Reading edits to a minibinder against a CHC2 zinc finger protein

The target is a CHC2 zinc finger domain-containing protein from Limosilactobacillus fermentum.

Target sequence: MVKDNNYVEQLKGMLPQYLDILGVSTKRPFKCLNPNHMDKTPSMSFDAKDGRHVHCFGCGATLDIFDLIAVNELKSPVIDGPDGKPKVEYSFSEAYNKILQVFNVDAKPILKVNINSLKMNERAN

Starting binder, the first baseline: GKSALEKAADALWKAVKKVDGDDEAAMDKLADKLLDLGEDGILKFAAKGDDKKSEKVQDKIDNAYMRAMYDDTKADKRYFLKKMIKIIKDN

Backbone model:
């Protein structure tokens, strides 16, 4: 089933492993990973409480592994969000598939989401 | 036949057509109502929104749906649901 082949929640937990690939320590602040923010002092830190985000106290970015994959691997743009906080614009399926590639995860890729196919074409439920 | 959830999604669809997309308070309300439908209701709404749209527009709607479903916070889910509604209204 589609839900059983979707590792999204497990992949979100792999943020520390991706930060290790990027060469940053989760034990102390590091330079902001938002390409639009060139901080002089480290202003971004790993959220050890949730294990799923990095937070920048300078630009206000809160980024998960999908955001970072999109920025670093897909060169996705970062735009101003509705409350002035940075948001990464990316294709969900491309980011998901890129994470699988980066970590060599043997899982079925998401080629392209078509909502009508998810619901209407072969509903076994 | 039409389920209760399908009827609720259809009613919300009608409300979307009436709301000014630049009215932020009204758009917030629509996104909150859509969020209250839950995953299956949001999926039914998005599927109707894709109907008779170009592939490029469908891709934008579908991506906003996926971002809303897999983001961690209610605020981010709300943001992407509003984006989905706006794309539907503009196309």
């Amino acid at each position: 089933m589609v839900k059983d082949n979707n590792y999204v929640e497990q992949l979100k937990g792999m943020l520390p492993q991706y930060l290790d690939i990027l060469g940053v320590s989760t034990k102390r602040p590091f330079k902001c990973l938002n390409p639009n923010h060139m901080d002089k002092t480290p202003s971004m830190s790993f959220d050890a409480k949730d294990g799923r985000h990095v937070h920048c106290f300078g630009c206000g970015a809160t980024l998960d592994i999908f955001d970072l994959i999109a920025v670093n691997e897909l060169k996705s743009p970062v735009i101003d969000g509705p409350d002035g906080k940075p948001k990464v614009e990316y294709s969900f399926s491309e980011a998901y598939n890129k994470i699988l590639q980066v970590f060599n995860v043997d899982a079925k890729p998401i080629l392209k989401v078509n909502i009508n196919s998810l619901k209407m074409n072969e509903r076994a439920n | 036949g039409k389920s209760a959830l399908e009827k609720a999604a259809d009613a919300l669809w009608k409300a979307v057509k009436k709301v000014d997309g630049d009215d932020e308070a009204a758009m917030d309300k629509l996104a909150d109502k859509l969020l209250d439908l839950g995953e299956d209701g949001i999926l039914k709404f998005a599927a109707k929104g894709d109907d008779k749209k170009s592939e490029k527009v469908q891709d934008k709607i579908d991506n906003a749906y996926m971002r809303a479903m897999y983001d961690d916070t209610k605020a981010d889910k709300r943001y992407f649901l509003k984006k989905m509604i706006k794309i539907i209204k503009d196309n």

All structures here, and the effect of every edit, are inferred from computer predictions rather than measured.

Can you tell whether p.Glu55Asp with p.Asn63Tyr makes this a weaker binder of the target?

Prediction: Yes, far weaker. In the baseline, binder Glu55 forms a salt bridge with target Lys112, and binder Asn63, on the same helix, hydrogen-bonds to the backbone of target Tyr90 and Phe92. The candidate has no reliable placement on the target. A bulky ring may not fit where the small amide does, but the two edits cannot be separated.

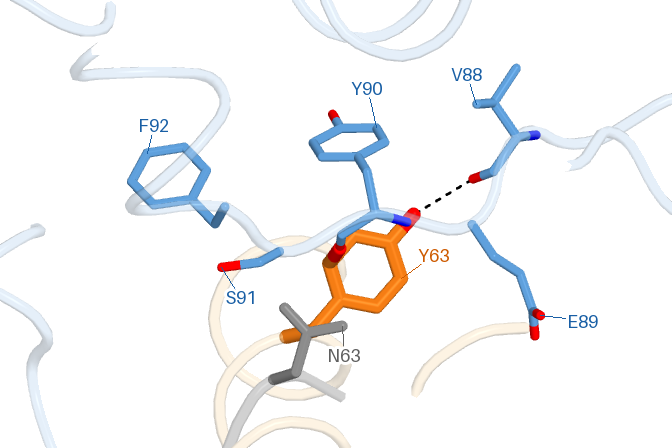
The p.Asn63Tyr edit beside target Tyr90, Ser91 and Phe92, with the old side chain gray, the new one orange and target residues blue. Dashes in these pictures mark polar contacts in a single prediction; only those that persist from model to model count as bonds in the text.

Could p.Tyr79Phe give the binder a tighter hold on the target?

Prediction: Yes, a tighter hold. Tyr79, in the binder's fifth helix, rests only on target Pro82, whereas Phe79 also lies against target Ile79, Gly81 and Lys87. Binder Ala75 now meets Pro82 too, though binder Arg67 stops packing against target Phe92. Removing the hydroxyl probably lets the ring settle onto this largely nonpolar patch. This candidate becomes the baseline.

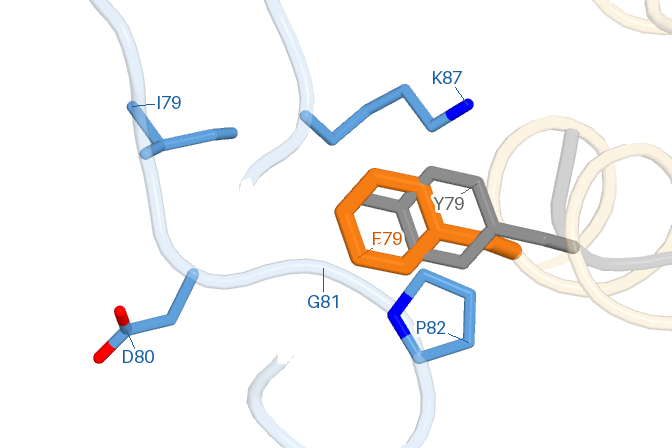
The p.Tyr79Phe edit with target Ile79, Gly81, Pro82 and Lys87.

Would p.Asn63Ser with p.Phe79His be a step backward for this binder?

Prediction: Yes, binding worsens sharply. Binder Ser63 keeps the backbone hydrogen bond to target Phe92 but loses Tyr90 and Ser91, and binder His79 touches only target Pro82. Both salt bridges to target Lys112 also disappear. Each new side chain is smaller and covers less of its site, so either could be responsible.

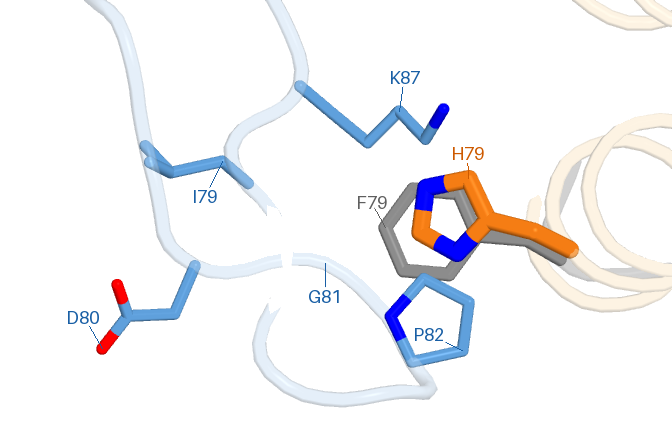
The p.Phe79His edit with target Ile79, Gly81, Pro82 and Lys87.

Is p.Glu55Met an upgrade over the baseline for binding?

Prediction: No, it is a sideways move. Uncharged Met55 gives up the salt bridge to target Lys112 and finds no lasting partner. That bridge seems dispensable, perhaps because binder Asp59 pairs with the same lysine. The baseline keeps Glu55.

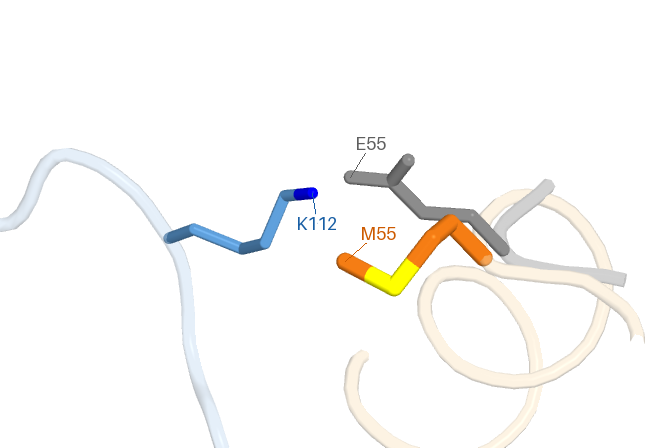
The p.Glu55Met edit with target Lys112.

Where does the candidate with p.Asp40Trp and p.Phe79Glu land relative to the baseline?

Prediction: Far below it, with no dependable binding arrangement. Asp40, in the binder's third helix, has no regular target contact to lose, while Phe79 covers the patch around target Pro82. A carboxylate is plausibly a poor substitute for that ring, although the added tryptophan may do harm of its own.

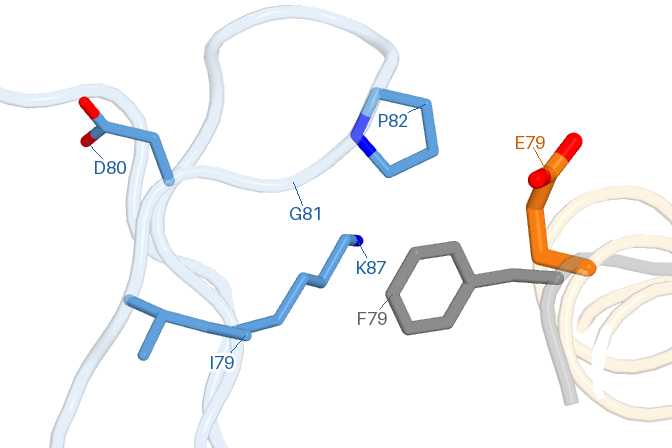
The p.Phe79Glu edit with target Ile79, Asp80, Pro82 and Lys87.

Consider p.Asp50Phe with p.Phe79Lys. Does the pair raise, lower or preserve binding to the target?

Prediction: It lowers binding greatly. Binder Asp50, in a loop, lies against target Asn116 in the baseline, but the candidate's position is too uncertain to assign new contacts. Lysine at binder position 79 removes the flat ring and could put a positive charge near target Lys87. That is a possible cause, though the loop edit may share the blame.

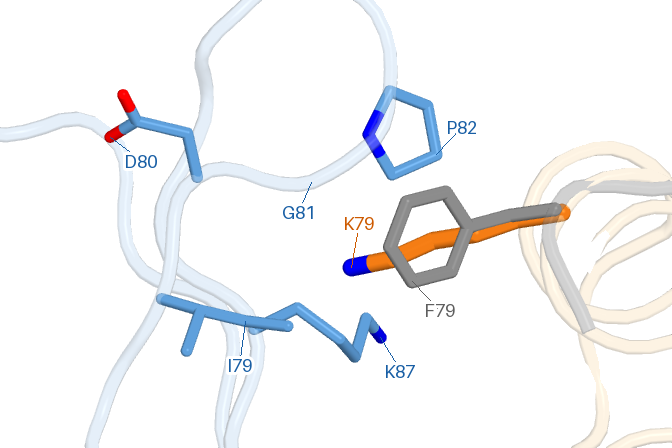
The p.Phe79Lys edit, with the candidate laid onto the baseline's pose, near target Ile79, Pro82 and Lys87.

Do p.Tyr65Ala and p.Phe79Ile together make this a weaker binder?

Prediction: Yes, much weaker. In the baseline, binder Tyr65 leans on target Ile115 and binder Phe79 on the Pro82 patch. With both rings gone, no trustworthy complex emerges. Branched isoleucine may lack the shape the patch needs despite being nonpolar, or the loss of Tyr65 may be what matters.

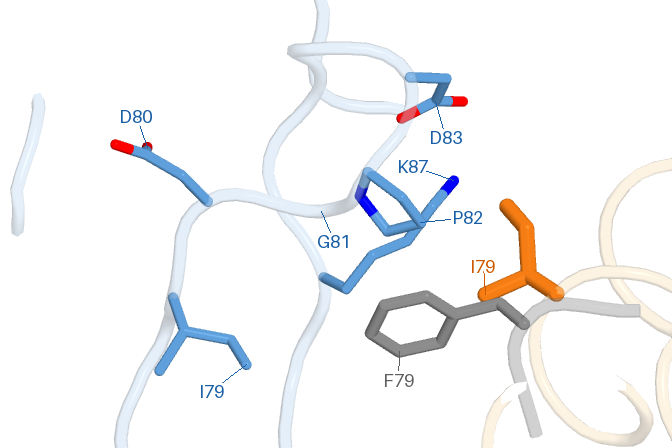
The p.Phe79Ile edit with target Ile79, Gly81, Pro82 and Lys87.

Could p.Asp62Asn with p.Asp71Glu tighten the binder's hold?

Prediction: Yes, the hold tightens. Asp62, in the binder's fourth helix, packs against target Val113 and Ile115 and hydrogen-bonds to the Ile115 backbone. Asn62 leaves Ile115 and bonds to the Val113 backbone instead, which may suit an amide able to donate a hydrogen bond. In the loop after that helix, the longer Glu71 keeps the salt bridge to target Lys87, and binder Arg67 no longer sits close to that like charge. Either edit could supply the gain, and both enter the baseline.

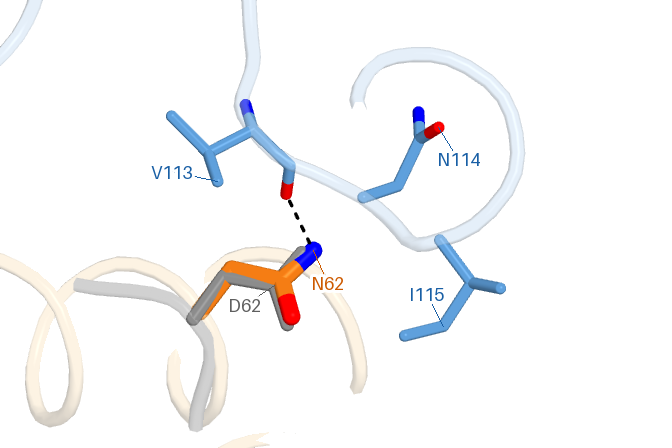
The p.Asp62Asn edit with target Val113, Asn114 and Ile115.

Would p.Glu39Lys with p.Met66Gln set this binder back?

Prediction: Yes, binding worsens. Binder Glu39 only brushes target Met1, and Lys39 makes no lasting contact. Binder Met66 nestles against target Val2, Phe92 and Val113, whereas Gln66 merely grazes Phe92, Ser93 and Val113. Nearby, binder Tyr70 changes partners. A polar amide in this oily site is the likelier cause, though the pair alone cannot establish that.

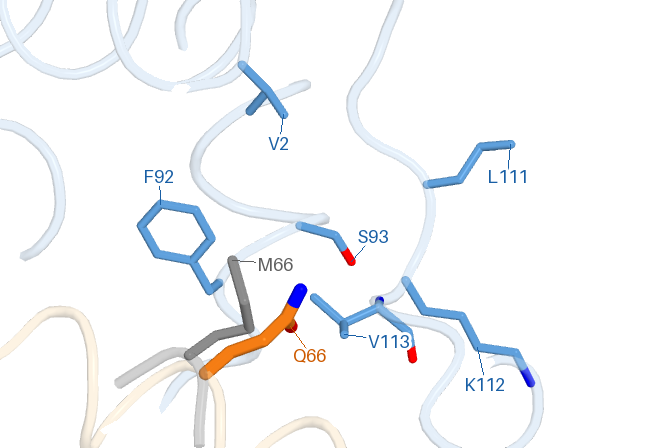
The p.Met66Gln edit with target Val2, Phe92, Ser93 and Val113.

Is p.Val57Ile with p.Met66Gln an upgrade over the baseline?

Prediction: No, it is a downgrade. Neither side chain at binder position 57 steadily touches the target, and Gln66 just skims target Phe92 and Ser93. The binder shifts, and its Asn63 loses both backbone hydrogen bonds. Suspicion again falls on the glutamine.

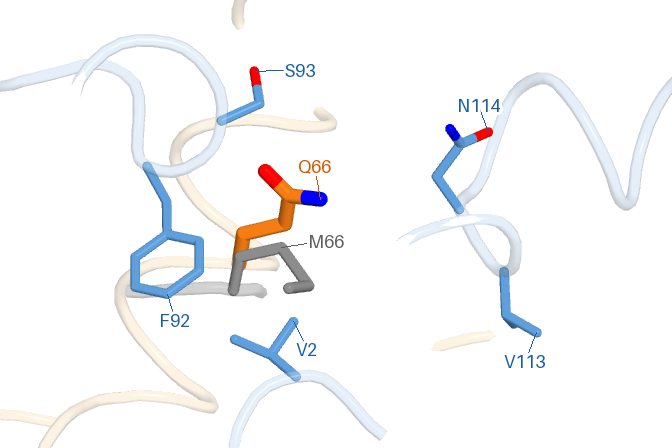
The p.Met66Gln edit with target Val2, Phe92, Val113 and Asn114.

Where does the p.Arg67His candidate land relative to the baseline?

Prediction: Far below it. Arg67, in the binder's fourth helix, lies along target Tyr90 and Phe92 and hydrogen-bonds to the Val88 backbone. His67 packs on Tyr90 and bonds to its backbone, but reaches neither Val88 nor Phe92. Binder Ala75 also leaves target Pro82. The site appears to need arginine's long stem and polar tip.

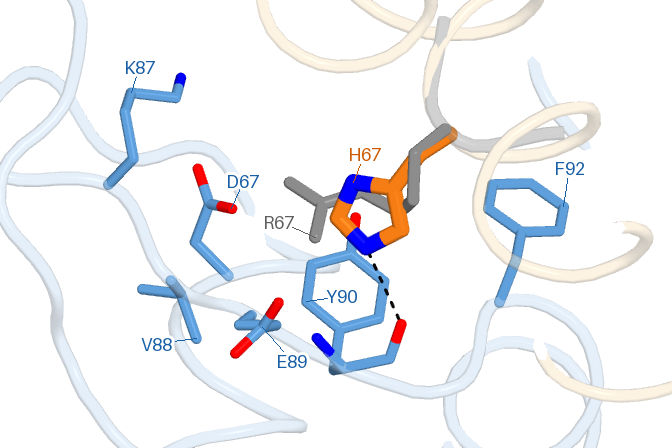
The p.Arg67His edit with target Val88, Tyr90 and Phe92.

Consider p.Asn63Arg with p.Tyr70Gln. Is binding raised, lowered or preserved?

Prediction: It is lowered. Binder Arg63 trades the backbone bonds to target Tyr90 and Phe92 for hydrogen bonds to Ser91 and Ser93. Binder Tyr70 spans target Val2, Asn5, Val8 and Phe92 and hydrogen-bonds to Asn5 and Lys12, while Gln70 retains only Phe92. The binder shifts, and its Asp72 lets go of target His53. Losing the broad ring may be costly, but neither edit is isolated.

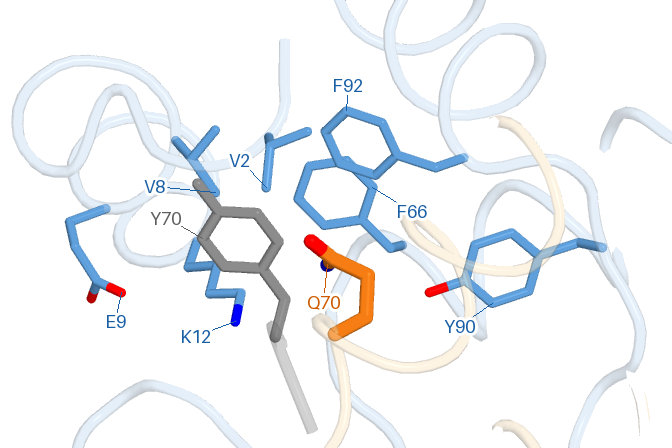
The p.Tyr70Gln edit with target Val2, Val8, Lys12 and Phe92.

Can you tell whether p.Met66Gln alone makes this a weaker binder?

Prediction: Yes, a weaker one. Gln66 abandons target Val2 and Val113 and hardly meets Phe92 or Ser93. The binder again shifts, breaking its Asn63 backbone bonds and moving its Tyr70 from target Asn5 toward Lys12, Asp64 and Phe66. This edit is thus enough to account for both earlier Gln66 setbacks, and methionine's nonpolar packing probably holds the helix in place.

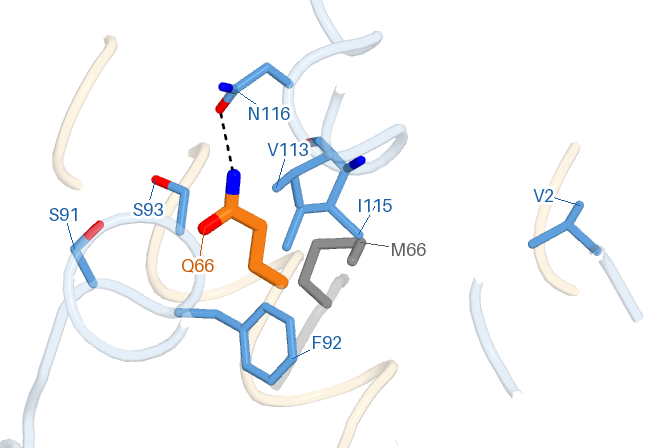
The p.Met66Gln edit with target Val2, Phe92, Ser93 and Ile115.

Could p.Met66Phe with p.Arg67Phe give the binder a firmer grip?

Prediction: No, a far looser one. Binder Phe66 keeps target Phe92 and Val113 and adds Leu111 and Lys112, but loses Val2. Binder Phe67 still packs against target Tyr90 and Phe92, yet its ring cannot hydrogen-bond to the Val88 backbone. His67 also lacks that bond, which suggests it matters, although Phe66 may contribute to the drop.

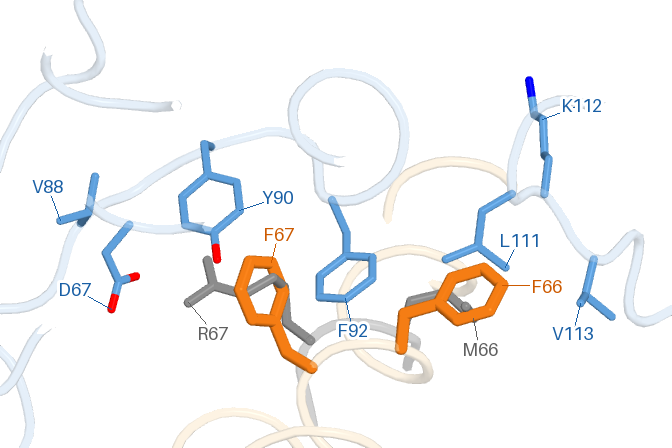
The p.Met66Phe and p.Arg67Phe edits with target Val88, Tyr90, Phe92 and Val113.

Would p.Met66Phe with p.Glu71Asp be a step backward?

Prediction: Yes, binding worsens. Binder Phe66 touches target Phe92 and Val113 but again misses Val2. Binder Asp71 keeps the salt bridge to target Lys87, while binder Arg67 moves back near that positive charge. A rigid ring may fit less well than flexible methionine, the shorter acid may be a handicap, or both.

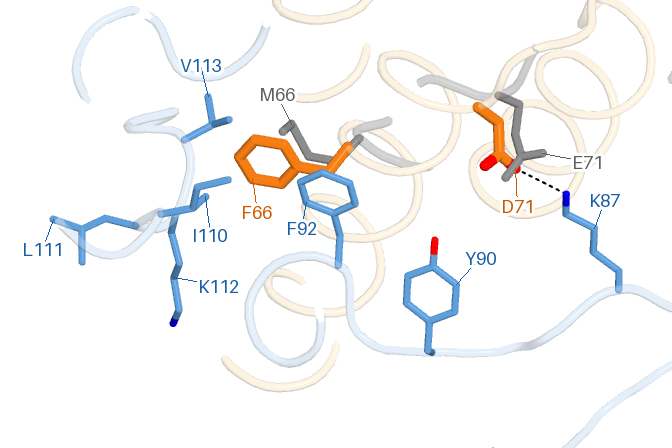
The p.Met66Phe and p.Glu71Asp edits with target Lys87, Phe92 and Val113.

Is p.Asp76Asn with p.Lys83Tyr an upgrade for binding?

Prediction: No, it is a steep downgrade. In the binder's fifth helix, Asp76 forms a salt bridge with target Lys87, and Lys83 forms one with target Glu89. Their neutral replacements make only glancing contact, and a new bridge from binder Lys44 to target Glu122 does not compensate. At least one of the original charge pairs probably anchors this helix.

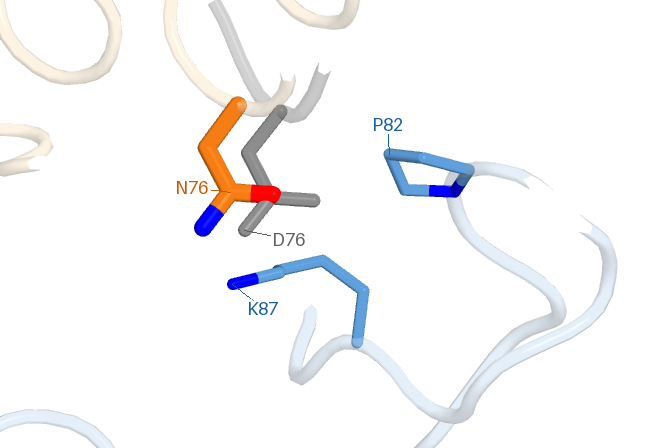
The p.Asp76Asn edit with target Pro82 and Lys87.

Where does the p.Asp50Val candidate land relative to the baseline?

Prediction: On par. Binder Asp50 has no steady target partner in this baseline, and Val50 only grazes target Asn116. This loop position seems too peripheral for the swap to matter, and the edit is not carried forward.

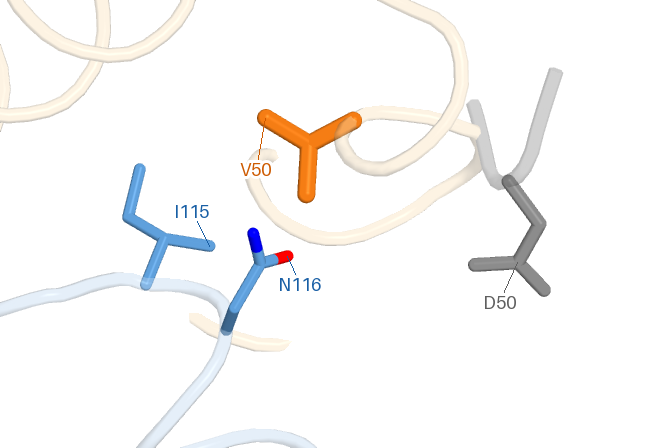
The p.Asp50Val edit, with the baseline laid onto the candidate's pose, near target Ile115 and Asn116.

The best design overall carries p.Asp62Asn, p.Asp71Glu and p.Tyr79Phe. It is predicted to bind far better than the starting binder, with a confidently modelled interface.

Final sequence: GKSALEKAADALWKAVKKVDGDDEAAMDKLADKLLDLGEDGILKFAAKGDDKKSEKVQDKINNAYMRAMYEDTKADKRFFLKKMIKIIKDN

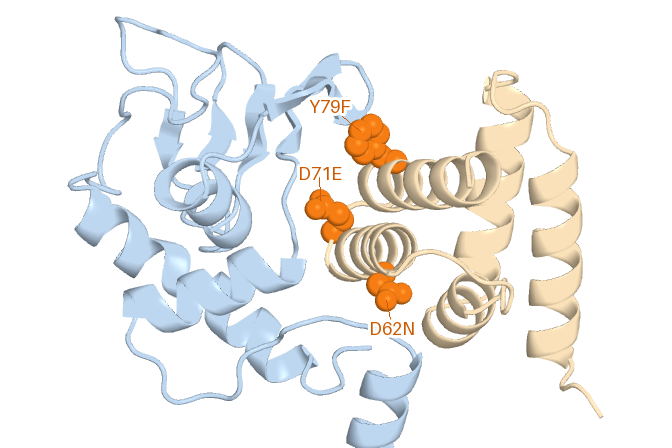
The whole final complex, with the target pale blue, the binder pale orange and side chains that differ from the start as orange spheres.

For this target, the predictions favor an interface carried by the binder's fourth and fifth helices and the loop between them. Single edits give the clearest guidance: flexible, nonpolar Met66 against target Val2, Phe92 and Val113; long Arg67 reaching the target Val88 backbone; and Phe79, a ring without a hydroxyl, on the patch around target Pro82.

With less certainty, because the evidence comes from paired edits, they favor small amides at binder positions 62 and 63 to bond with the target backbone, and a broad aromatic Tyr70 across target Val2, Asn5, Val8 and Phe92. They also favor complementary charges, with binder Glu71 and Asp76 facing target Lys87, and binder Lys83 facing target Glu89.

The predictions argue against glutamine at binder position 66, rings in place of Arg67 and neutralizing Asp76 and Lys83 together. Every replacement of Phe79 also fares badly in the models, though always alongside another edit. Binder positions 50 and 55 each tolerate a nonpolar substitution, with no predicted gain.